A helix-borne methionine lies within the site considered here, on a putative quinol monooxygenase from an unclassified Vibrio. The site spans helices, loops and a strand, and the binder is a 112-residue nanobody. All structures and binding effects described are computed, not measured.

Target: MANLTILAKIEAKPGQSEFVKQEVLKLVTPSRQDEGCIEYRLQADNNNDGLFVMFEVWQSSEMLKKHMETEHFQAFVKNTEGKIEPLVVNEMTELA

Starting binder: EVQLVESGGGLVQAGGSLRLSCVASGINLDNRWPAWYRQPPGNERDWVATILVSYQLIADSVKGRFTVSRDNAKNTLYLQMNSLEPEDTATYYCWDARNSIWGQGTLVTVSS

In silico complex, binder last:
Amino acid sequence: MANLTILAKIEAKPGQSEFVKQEVLKLVTPSRQDEGCIEYRLQADNNNDGLFVMFEVWQSSEMLKKHMETEHFQAFVKNTEGKIEPLVVNEMTELA
Amino acid sequence: EVQLVESGGGLVQAGGSLRLSCVASGINLDNRWPAWYRQPPGNERDWVATILVSYQLIADSVKGRFTVSRDNAKNTLYLQMNSLEPEDTATYYCWDARNSIWGQGTLVTVSS
Repeated sequence: MANLTILAKIEAKPGQSEFVKQEVLKLVTPSRQDEGCIEYRLQADNNNDGLFVMFEVWQSSEMLKKHMETEHFQAFVKNTEGKIEPLVVNEMTELA
Repeated sequence: EVQLVESGGGLVQAGGSLRLSCVASGINLDNRWPAWYRQPPGNERDWVATILVSYQLIADSVKGRFTVSRDNAKNTLYLQMNSLEPEDTATYYCWDARNSIWGQGTLVTVSS
């Protein structure tokens, strides 16, 4: 029915900004090809070079779940665990 | 109301084992990727383990000694800790990224 909007905050630990940047960049193209992905757009904070936000729109929470089962998502988690602050994921409804 | 409640911590001798539990209420862990973190005294919180739909991710420092699992019928995440070492002493936390919520933590103390 309504699309699912996701804002995922990825914050690199000190000294890890460039590594994490490369890992989130690697995630973009394969995620855009996942079933039900409408938007998958990476943002970098202008004042904190270790802070990234992924703006995502999915057709459903089932499609988001399948995305989390993909090898590219799981590789991202594996490679960045221990190098980022805990992931913060906000699930949102578009109001305007 | 969404809650994560950890239990199972305590004092254990080096070489021993503990199983930690994280019971969720107000959410269903089945469609999430919950994780265990730990905070050693005076240190930052470090990732320990994450469970995805079909398999587990374990931090290198505890690989082969710790495993993570879930019981969807009980809405519970588990951490099995074997061959415990004094360096494993920490407060252990359950984390759910989708609600951005921590549990209250459970203390594990490993004596030499």

Numbering is sequential along each chain and follows no antibody scheme. Mutated residues belong to the binder, and their contact partners to the target. Each mutant is built on and compared with the reference, the best design so far.

## Mutant 1

Threonine 50 to isoleucine is paired with alanine 97 to valine. Thr50, in CDR2, hydrogen-bonds to Glu81; Ala97, in CDR3, rests on Leu87 and pairs with Val89 backbone to backbone. With these mutations, predicted affinity falls. No reliable binding mode emerges. Isoleucine lacks the hydroxyl that serves Glu81, and valine may crowd the strand pairing.

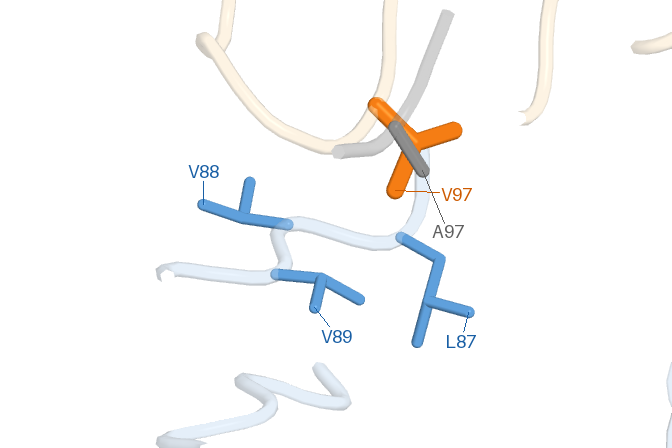
Alanine 97 to valine beside target Leu87, Val88 and Val89, with the old side chain gray, the new one orange and the target blue. These views use one predicted model apiece and draw its polar contacts as dashes; the text follows the consensus of the predictions, so the two can differ.

## Mutant 2

Valine 53 to phenylalanine alters a CDR2 contact with Glu69, while alanine 97 to leucine revisits the strand pairing. This variant is a weaker predicted binder than the reference. Its placement is uncertain. Enlarging Ala97 is common to both mutants so far, suggesting limited room there, though neither isolates it.

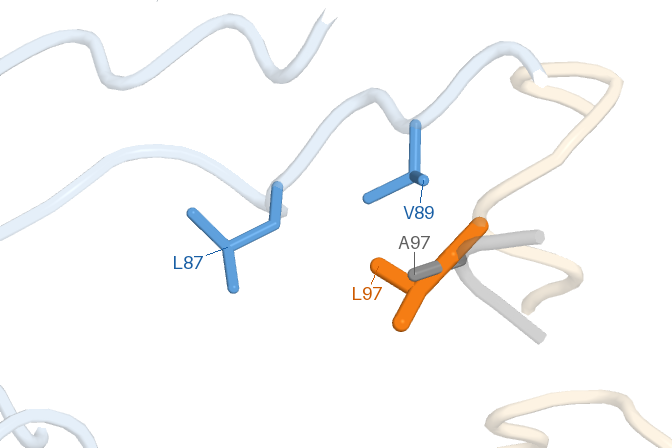
Alanine 97 to leucine, with target Leu87 and Val89.

## Mutant 3

Tryptophan 33 to glutamine and leucine 52 to glutamine come together. Trp33, in CDR1, lies against Met68 and Val89, and Leu52 against Gln74. When the pair is evaluated, the modelled binder is far looser than the reference. It finds no dependable position, plausibly because polar amides cover this largely hydrophobic surface poorly.

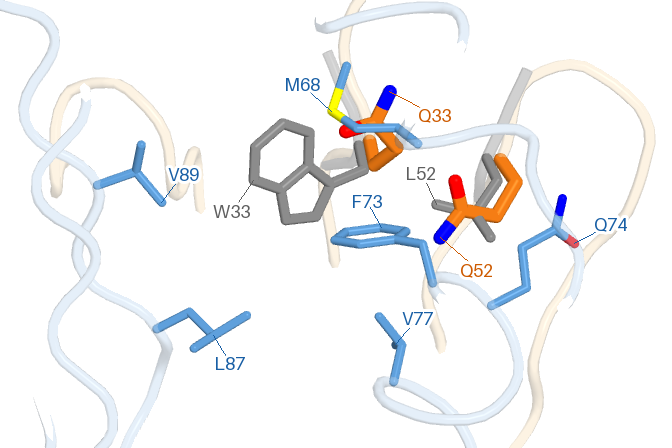
Glutamines 33 and 52 laid onto the earlier pose, near target Met68, Gln74 and Val89.

## Mutant 4

Tyrosine 55 to asparagine accompanies serine 100 to aspartate. Tyr55, in CDR2, leans on Gln74 and hydrogen-bonds to it; Ser100, in CDR3, grazes Val88, Val89 and Asn90. If both are introduced, binding is expected to weaken greatly. No clear arrangement results. Asparagine may be too short for the helix, and aspartate puts charge beside valines.

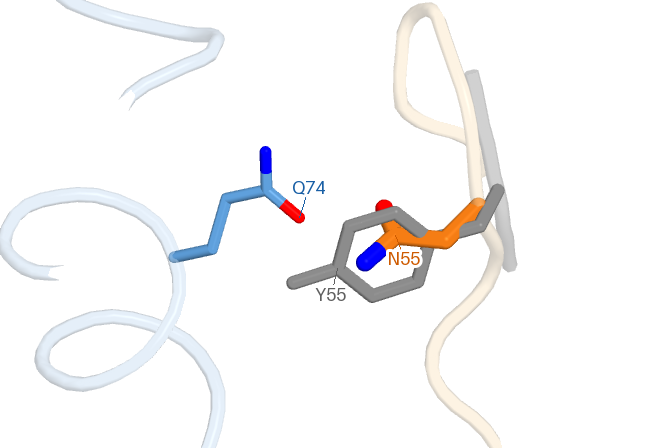
Tyrosine 55 to asparagine laid onto the earlier pose, with target Gln74.

## Mutant 5

Serine 100 to glycine removes the side chain that skims Val88 through Asn90. With this mutation, predicted affinity stays about where it was. Gly100 makes no lasting contact, so the serine apparently contributes little. The starting design remains the reference.

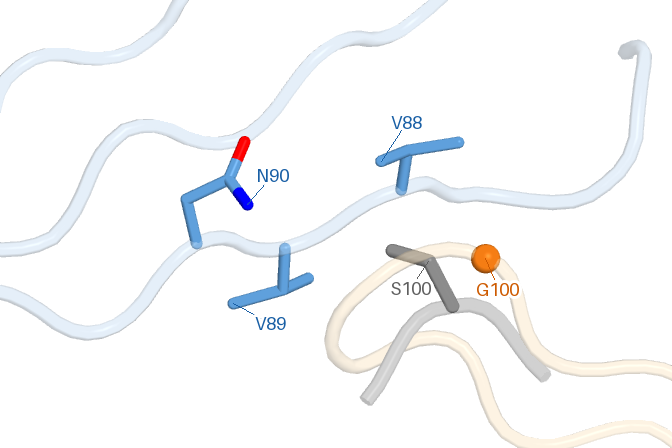
Serine 100 to glycine, with target Val88, Val89 and Asn90.

## Mutant 6

Leucine 52 to valine and leucine 57 to threonine shorten CDR2 side chains that meet Gln74 (Leu52) and Val77 and Lys78 (Leu57). This variant is a stronger predicted binder and becomes the reference. Val52 brushes Met68, Phe73 and Val77, Thr57 keeps Lys78, and the binder's Val53 gains Met68. Smaller residues may let the loop settle against the helices.

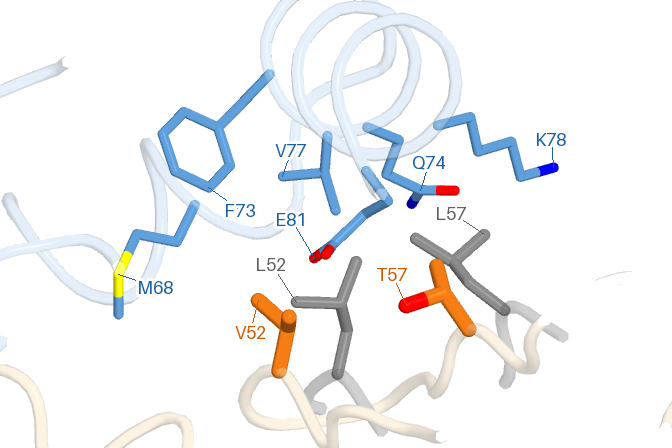
Leucine 52 to valine and leucine 57 to threonine, near target Met68, Phe73, Val77 and Lys78.

## Mutant 7

Tyrosine 55 to isoleucine is combined with serine 100 to aspartate. Tyr55 now hydrogen-bonds to the Met68 backbone while resting on Gln74, and Ser100 grazes Val88. On evaluation, the modelled binder is much looser than the reference. Its position is unresolved. Isoleucine cannot supply that hydrogen bond, but as in mutant 4, the aspartate may share responsibility.

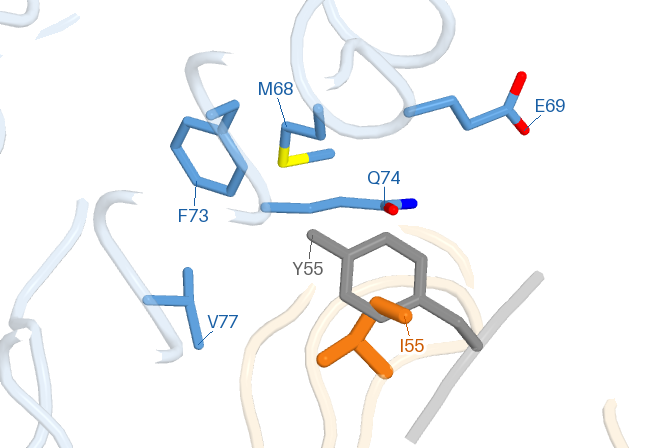
Tyrosine 55 to isoleucine, near target Met68 and Gln74.

## Mutant 8

CDR2 receives valine 52 to isoleucine, valine 53 to tyrosine, serine 54 to glutamate and threonine 57 to valine. Val52 brushes Met68, Phe73 and Val77; Val53 meets Lys65, Met68 and Glu69; Ser54 hydrogen-bonds to Glu69; Thr57 touches Lys78. If these are introduced, binding is expected to weaken.

Ile52 contacts Met68, and Tyr53 moves to Ser61 and Glu91, hydrogen-bonding to the latter. Glu54 loses contact, perhaps repelled by Glu69, and Val57 only skims Val77. The new contacts seem not to repay those lost.

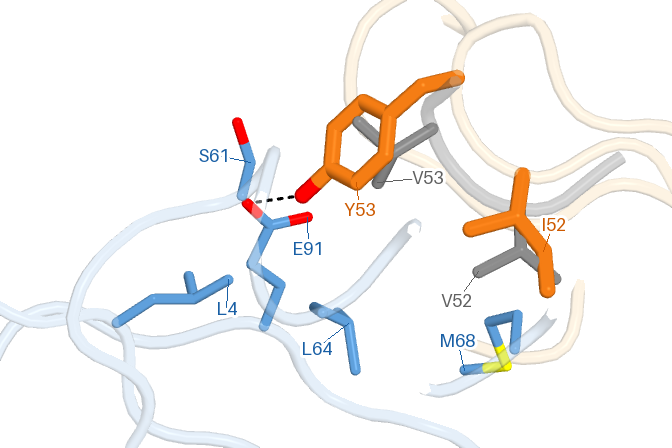
Valine 53 to tyrosine and valine 52 to isoleucine, with the old binder laid onto the new pose, near target Ser61, Met68 and Glu91.

## Mutant 9

Arginine 98 to phenylalanine replaces the CDR3 residue that forms a salt bridge with Glu91. With this mutation, predicted affinity rises, and the mutant becomes the reference. Phe98 lies against Val89 and Glu91, while the binder's Arg32 takes over the salt bridge. The interface thus appears to gain hydrophobic burial without leaving the acid unpaired.

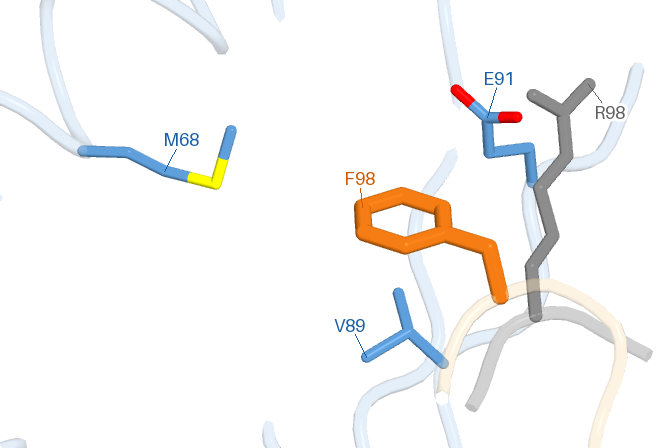
Arginine 98 to phenylalanine, with target Met68, Val89 and Glu91.

## Mutant 10

Tryptophan 95 to valine joins phenylalanine 98 to valine in CDR3. Trp95 covers Pro86 and hydrogen-bonds to the Leu87 backbone; Phe98 covers Val89 and Glu91. This variant is a far weaker predicted binder than the reference. No stable placement is found. Valines probably leave gaps where the rings were, and cannot replace the indole's hydrogen bond.

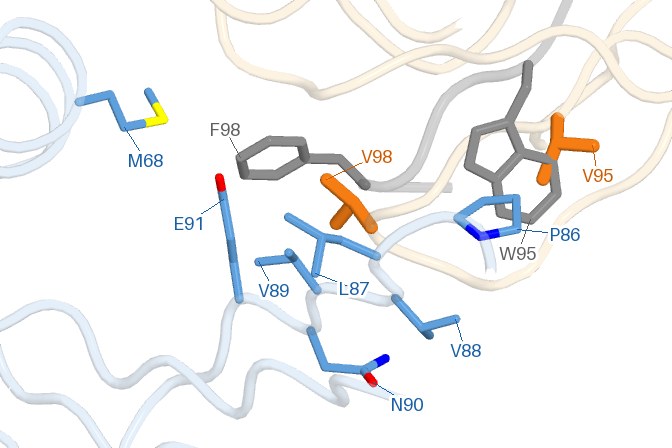
Tryptophan 95 and phenylalanine 98 to valine, along target Pro86 through Glu91.

## Mutant 11

Tryptophan 33 to leucine comes with proline 34 to methionine in CDR1. Trp33 now touches Phe73, Val77 and Leu87, and Pro34 has no lasting target contact. When these are evaluated, the modelled binder is tighter and becomes the reference.

Leu33 retains Phe73, and Met34 stays clear of the target. The binder's Phe98 gains Leu64 and Met68, although its Ala97 leaves Leu87. A smaller hydrophobic residue at 33 may let Phe98 sit deeper, but replacing the proline could also matter.

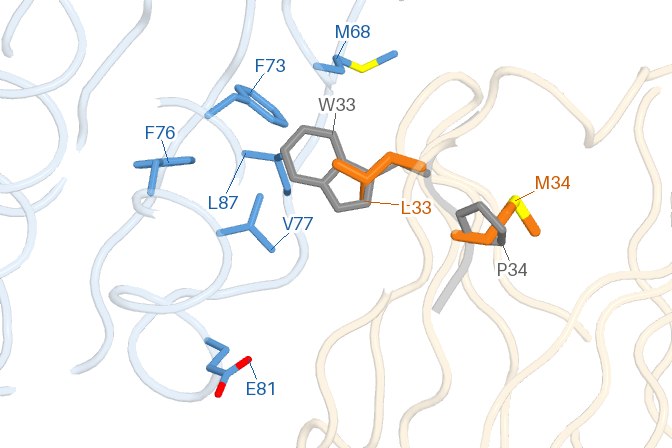
Tryptophan 33 to leucine and proline 34 to methionine, near target Met68, Phe73, Val77 and Leu87.

## Mutant 12

Phenylalanine 98 to tyrosine is paired with serine 100 to histidine. Phe98 spans Leu64, Met68, Val89 and Glu91, while Ser100 grazes Val88 and Asn90. If both are introduced, binding is expected to weaken.

His100 contacts Val88 and Val89, hydrogen-bonding to the latter's backbone, but Tyr98 loses Leu64 and Met68. The binder's Leu33 leaves Phe73, and its Asn31 loses a hydrogen bond to Lys65. The tyrosine hydroxyl may suit the hydrophobic patch poorly, or histidine may displace the loop.

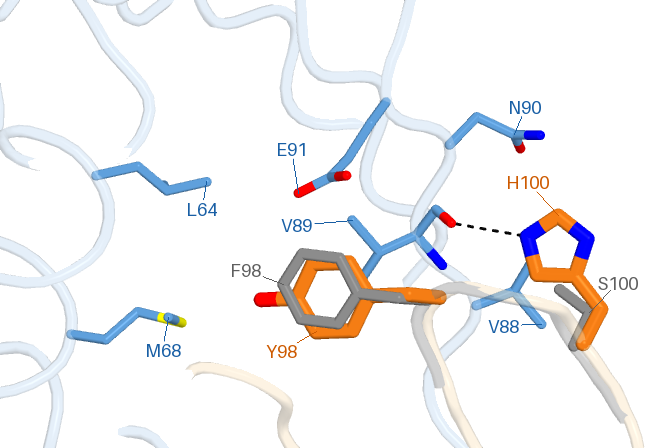
Phenylalanine 98 to tyrosine and serine 100 to histidine, near target Leu64, Met68, Val88 and Val89.

## Mutant 13

The mutations are arginine 32 to glycine, tyrosine 55 to glutamine, threonine 57 to valine and phenylalanine 98 to isoleucine. The original residues engage, respectively, Glu91; Met68 and Gln74; Lys78; and the patch around Met68. With this set, predicted affinity falls sharply.

The salt bridge disappears, Gln55 and Val57 merely skim Gln74, and Ile98 keeps only Glu91. The binder's Asn31 and Leu33 also release Lys65 and Phe73. The losses are too widespread to assign to one mutation.

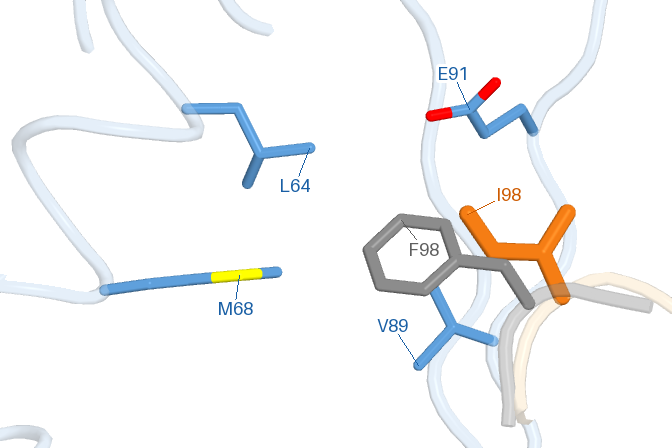
Phenylalanine 98 to isoleucine, with target Leu64, Met68, Val89 and Glu91.

## Mutant 14

This mutant carries leucine 29 to isoleucine, serine 54 to threonine, isoleucine 58 to tyrosine and serine 100 to alanine. Leu29 and Ile58 lack steady target contacts; Ser54 grazes Glu69, and Ser100 grazes Val88 and Asn90. The variant is a stronger predicted binder and becomes the reference.

Thr54 now rests on Glu69 and Ala100 on Val88, although the binder's Asn31 loses its hydrogen bond to Lys65. Snugger contact at these edges may explain the gain. Ile29 and Tyr58 stay off the target, so contacts reveal nothing of their role.

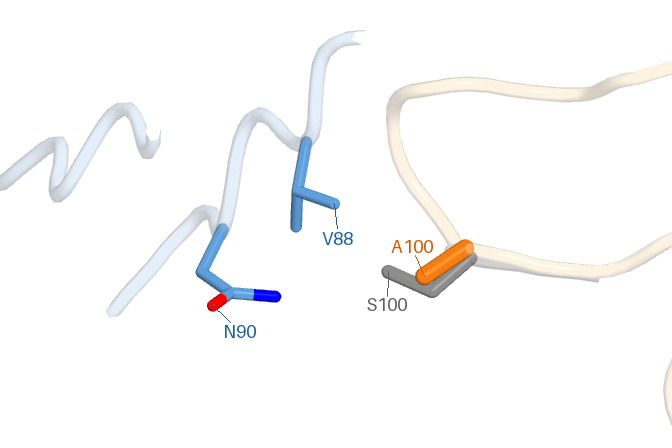
Serine 100 to alanine, with target Val88 and Asn90.

## Mutant 15

Valine 52 to phenylalanine and alanine 97 to tryptophan enlarge a residue brushing Met68, Phe73 and Val77 and one backbone-paired with Val89. On evaluation, the modelled binder is far looser than the reference.

The binder shifts. Phe52 reaches Leu87 and Val89, and Trp97 lodges among Val77, Thr80, Glu81, Ile84 and Leu87, making new hydrogen bonds. Lost are the strand pairing and the binder's Arg32 salt bridge, Asn31 contact with Lys65 and Trp47 contact with Glu81. The rings probably do not fit the original arrangement.

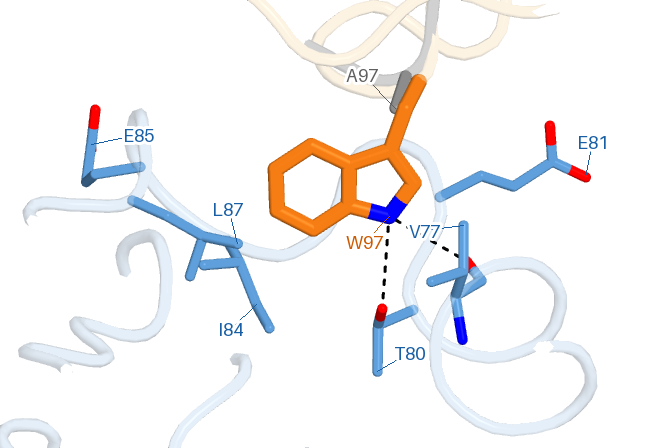
Alanine 97 to tryptophan, with the old binder laid onto the new pose, near target Val77, Thr80, Glu81 and Leu87.

## Mutant 16

Leucine 33 to asparagine, valine 53 to isoleucine, threonine 54 to serine and phenylalanine 98 to tryptophan are combined. Leu33 touches Phe73, Val53 and Thr54 share Glu69, and Val53 and Phe98 share Met68. If all are introduced, binding is expected to weaken greatly. No trustworthy placement emerges. Polarity at 33, as in mutant 3, and extra bulk around Met68 are plausible causes.

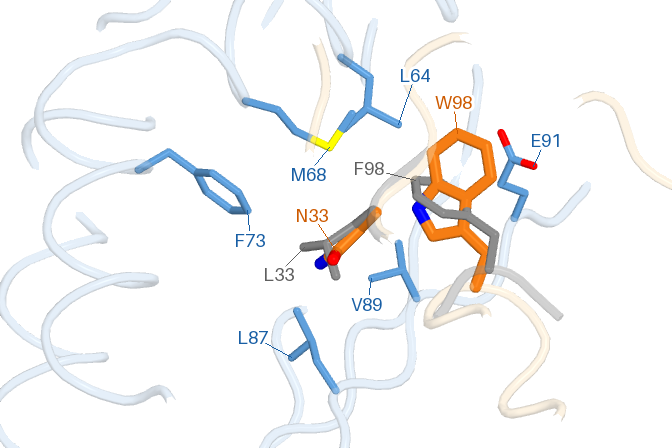
Phenylalanine 98 to tryptophan and leucine 33 to asparagine laid onto the earlier pose, near target Leu64, Met68 and Phe73.

## Mutant 17

Asparagine 31 to serine accompanies tyrosine 55 to leucine. Asn31 lies against Lys65, and Tyr55 hydrogen-bonds to the Met68 backbone and Gln74. With these mutations, predicted affinity falls. Ser31 keeps Lys65 and adds a hydrogen bond, Leu55 rests on Gln74 and Val77, and the binder's Ala97 regains Leu87. Losing the tyrosine's hydrogen bonds is the likelier cause.

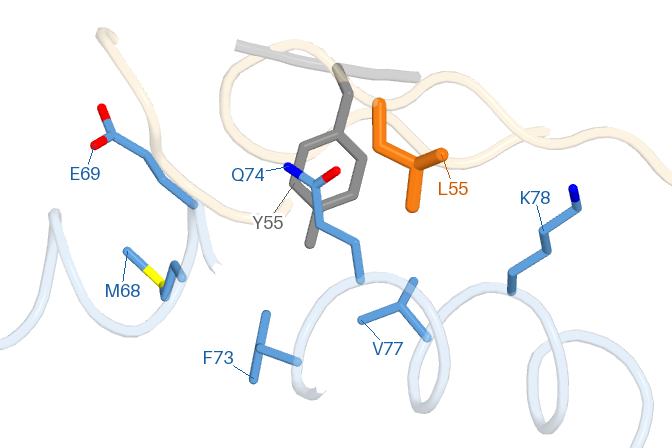
Tyrosine 55 to leucine, near target Met68, Gln74 and Val77.

## What the predictions favor

Mutant 14 is the best design, with far stronger predicted binding than the start and a confidently modelled interface. It accumulates the mutations of mutants 6, 9, 11 and 14.

Final binder: EVQLVESGGGLVQAGGSLRLSCVASGINIDNRLMAWYRQPPGNERDWVATIVVTYQTYADSVKGRFTVSRDNAKNTLYLQMNSLEPEDTATYYCWDAFNAIWGQGTLVTVSS

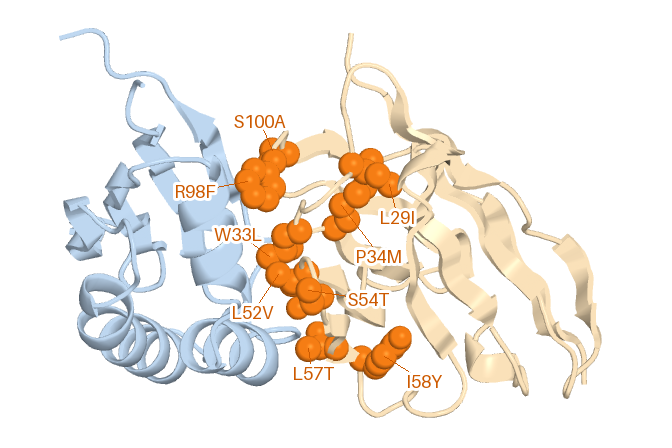
The final complex, with the target pale blue, the binder pale orange and side chains that differ from the start as orange spheres.

Along the target's strand and preceding loop, the predictions favor a binder with Trp95 over Pro86 and bonded to the Leu87 backbone, a small Ala97 paired with Val89, and alanine at 100 against Val88. Phenylalanine at 98 suits the patch of Leu64, Met68 and Val89, with the binder's Arg32 compensating Glu91.

Against the helices, they favor leucine at 33 facing Phe73, compact valines or threonines at 52, 53, 54 and 57, and tyrosine at 55 for both ring contact and hydrogen bonding. The binder's Thr50 supplies a hydroxyl to Glu81, while its framework residues Tyr37, Trp47 and Trp102, never varied, cover the target's loop.

The predictions disfavor bulk at binder positions 52, 53 and 97, amides at 33, acids at 54 and 100, and replacement of Tyr55, Trp95 or Phe98. These cautions all rest on combined mutations, so each is an inference.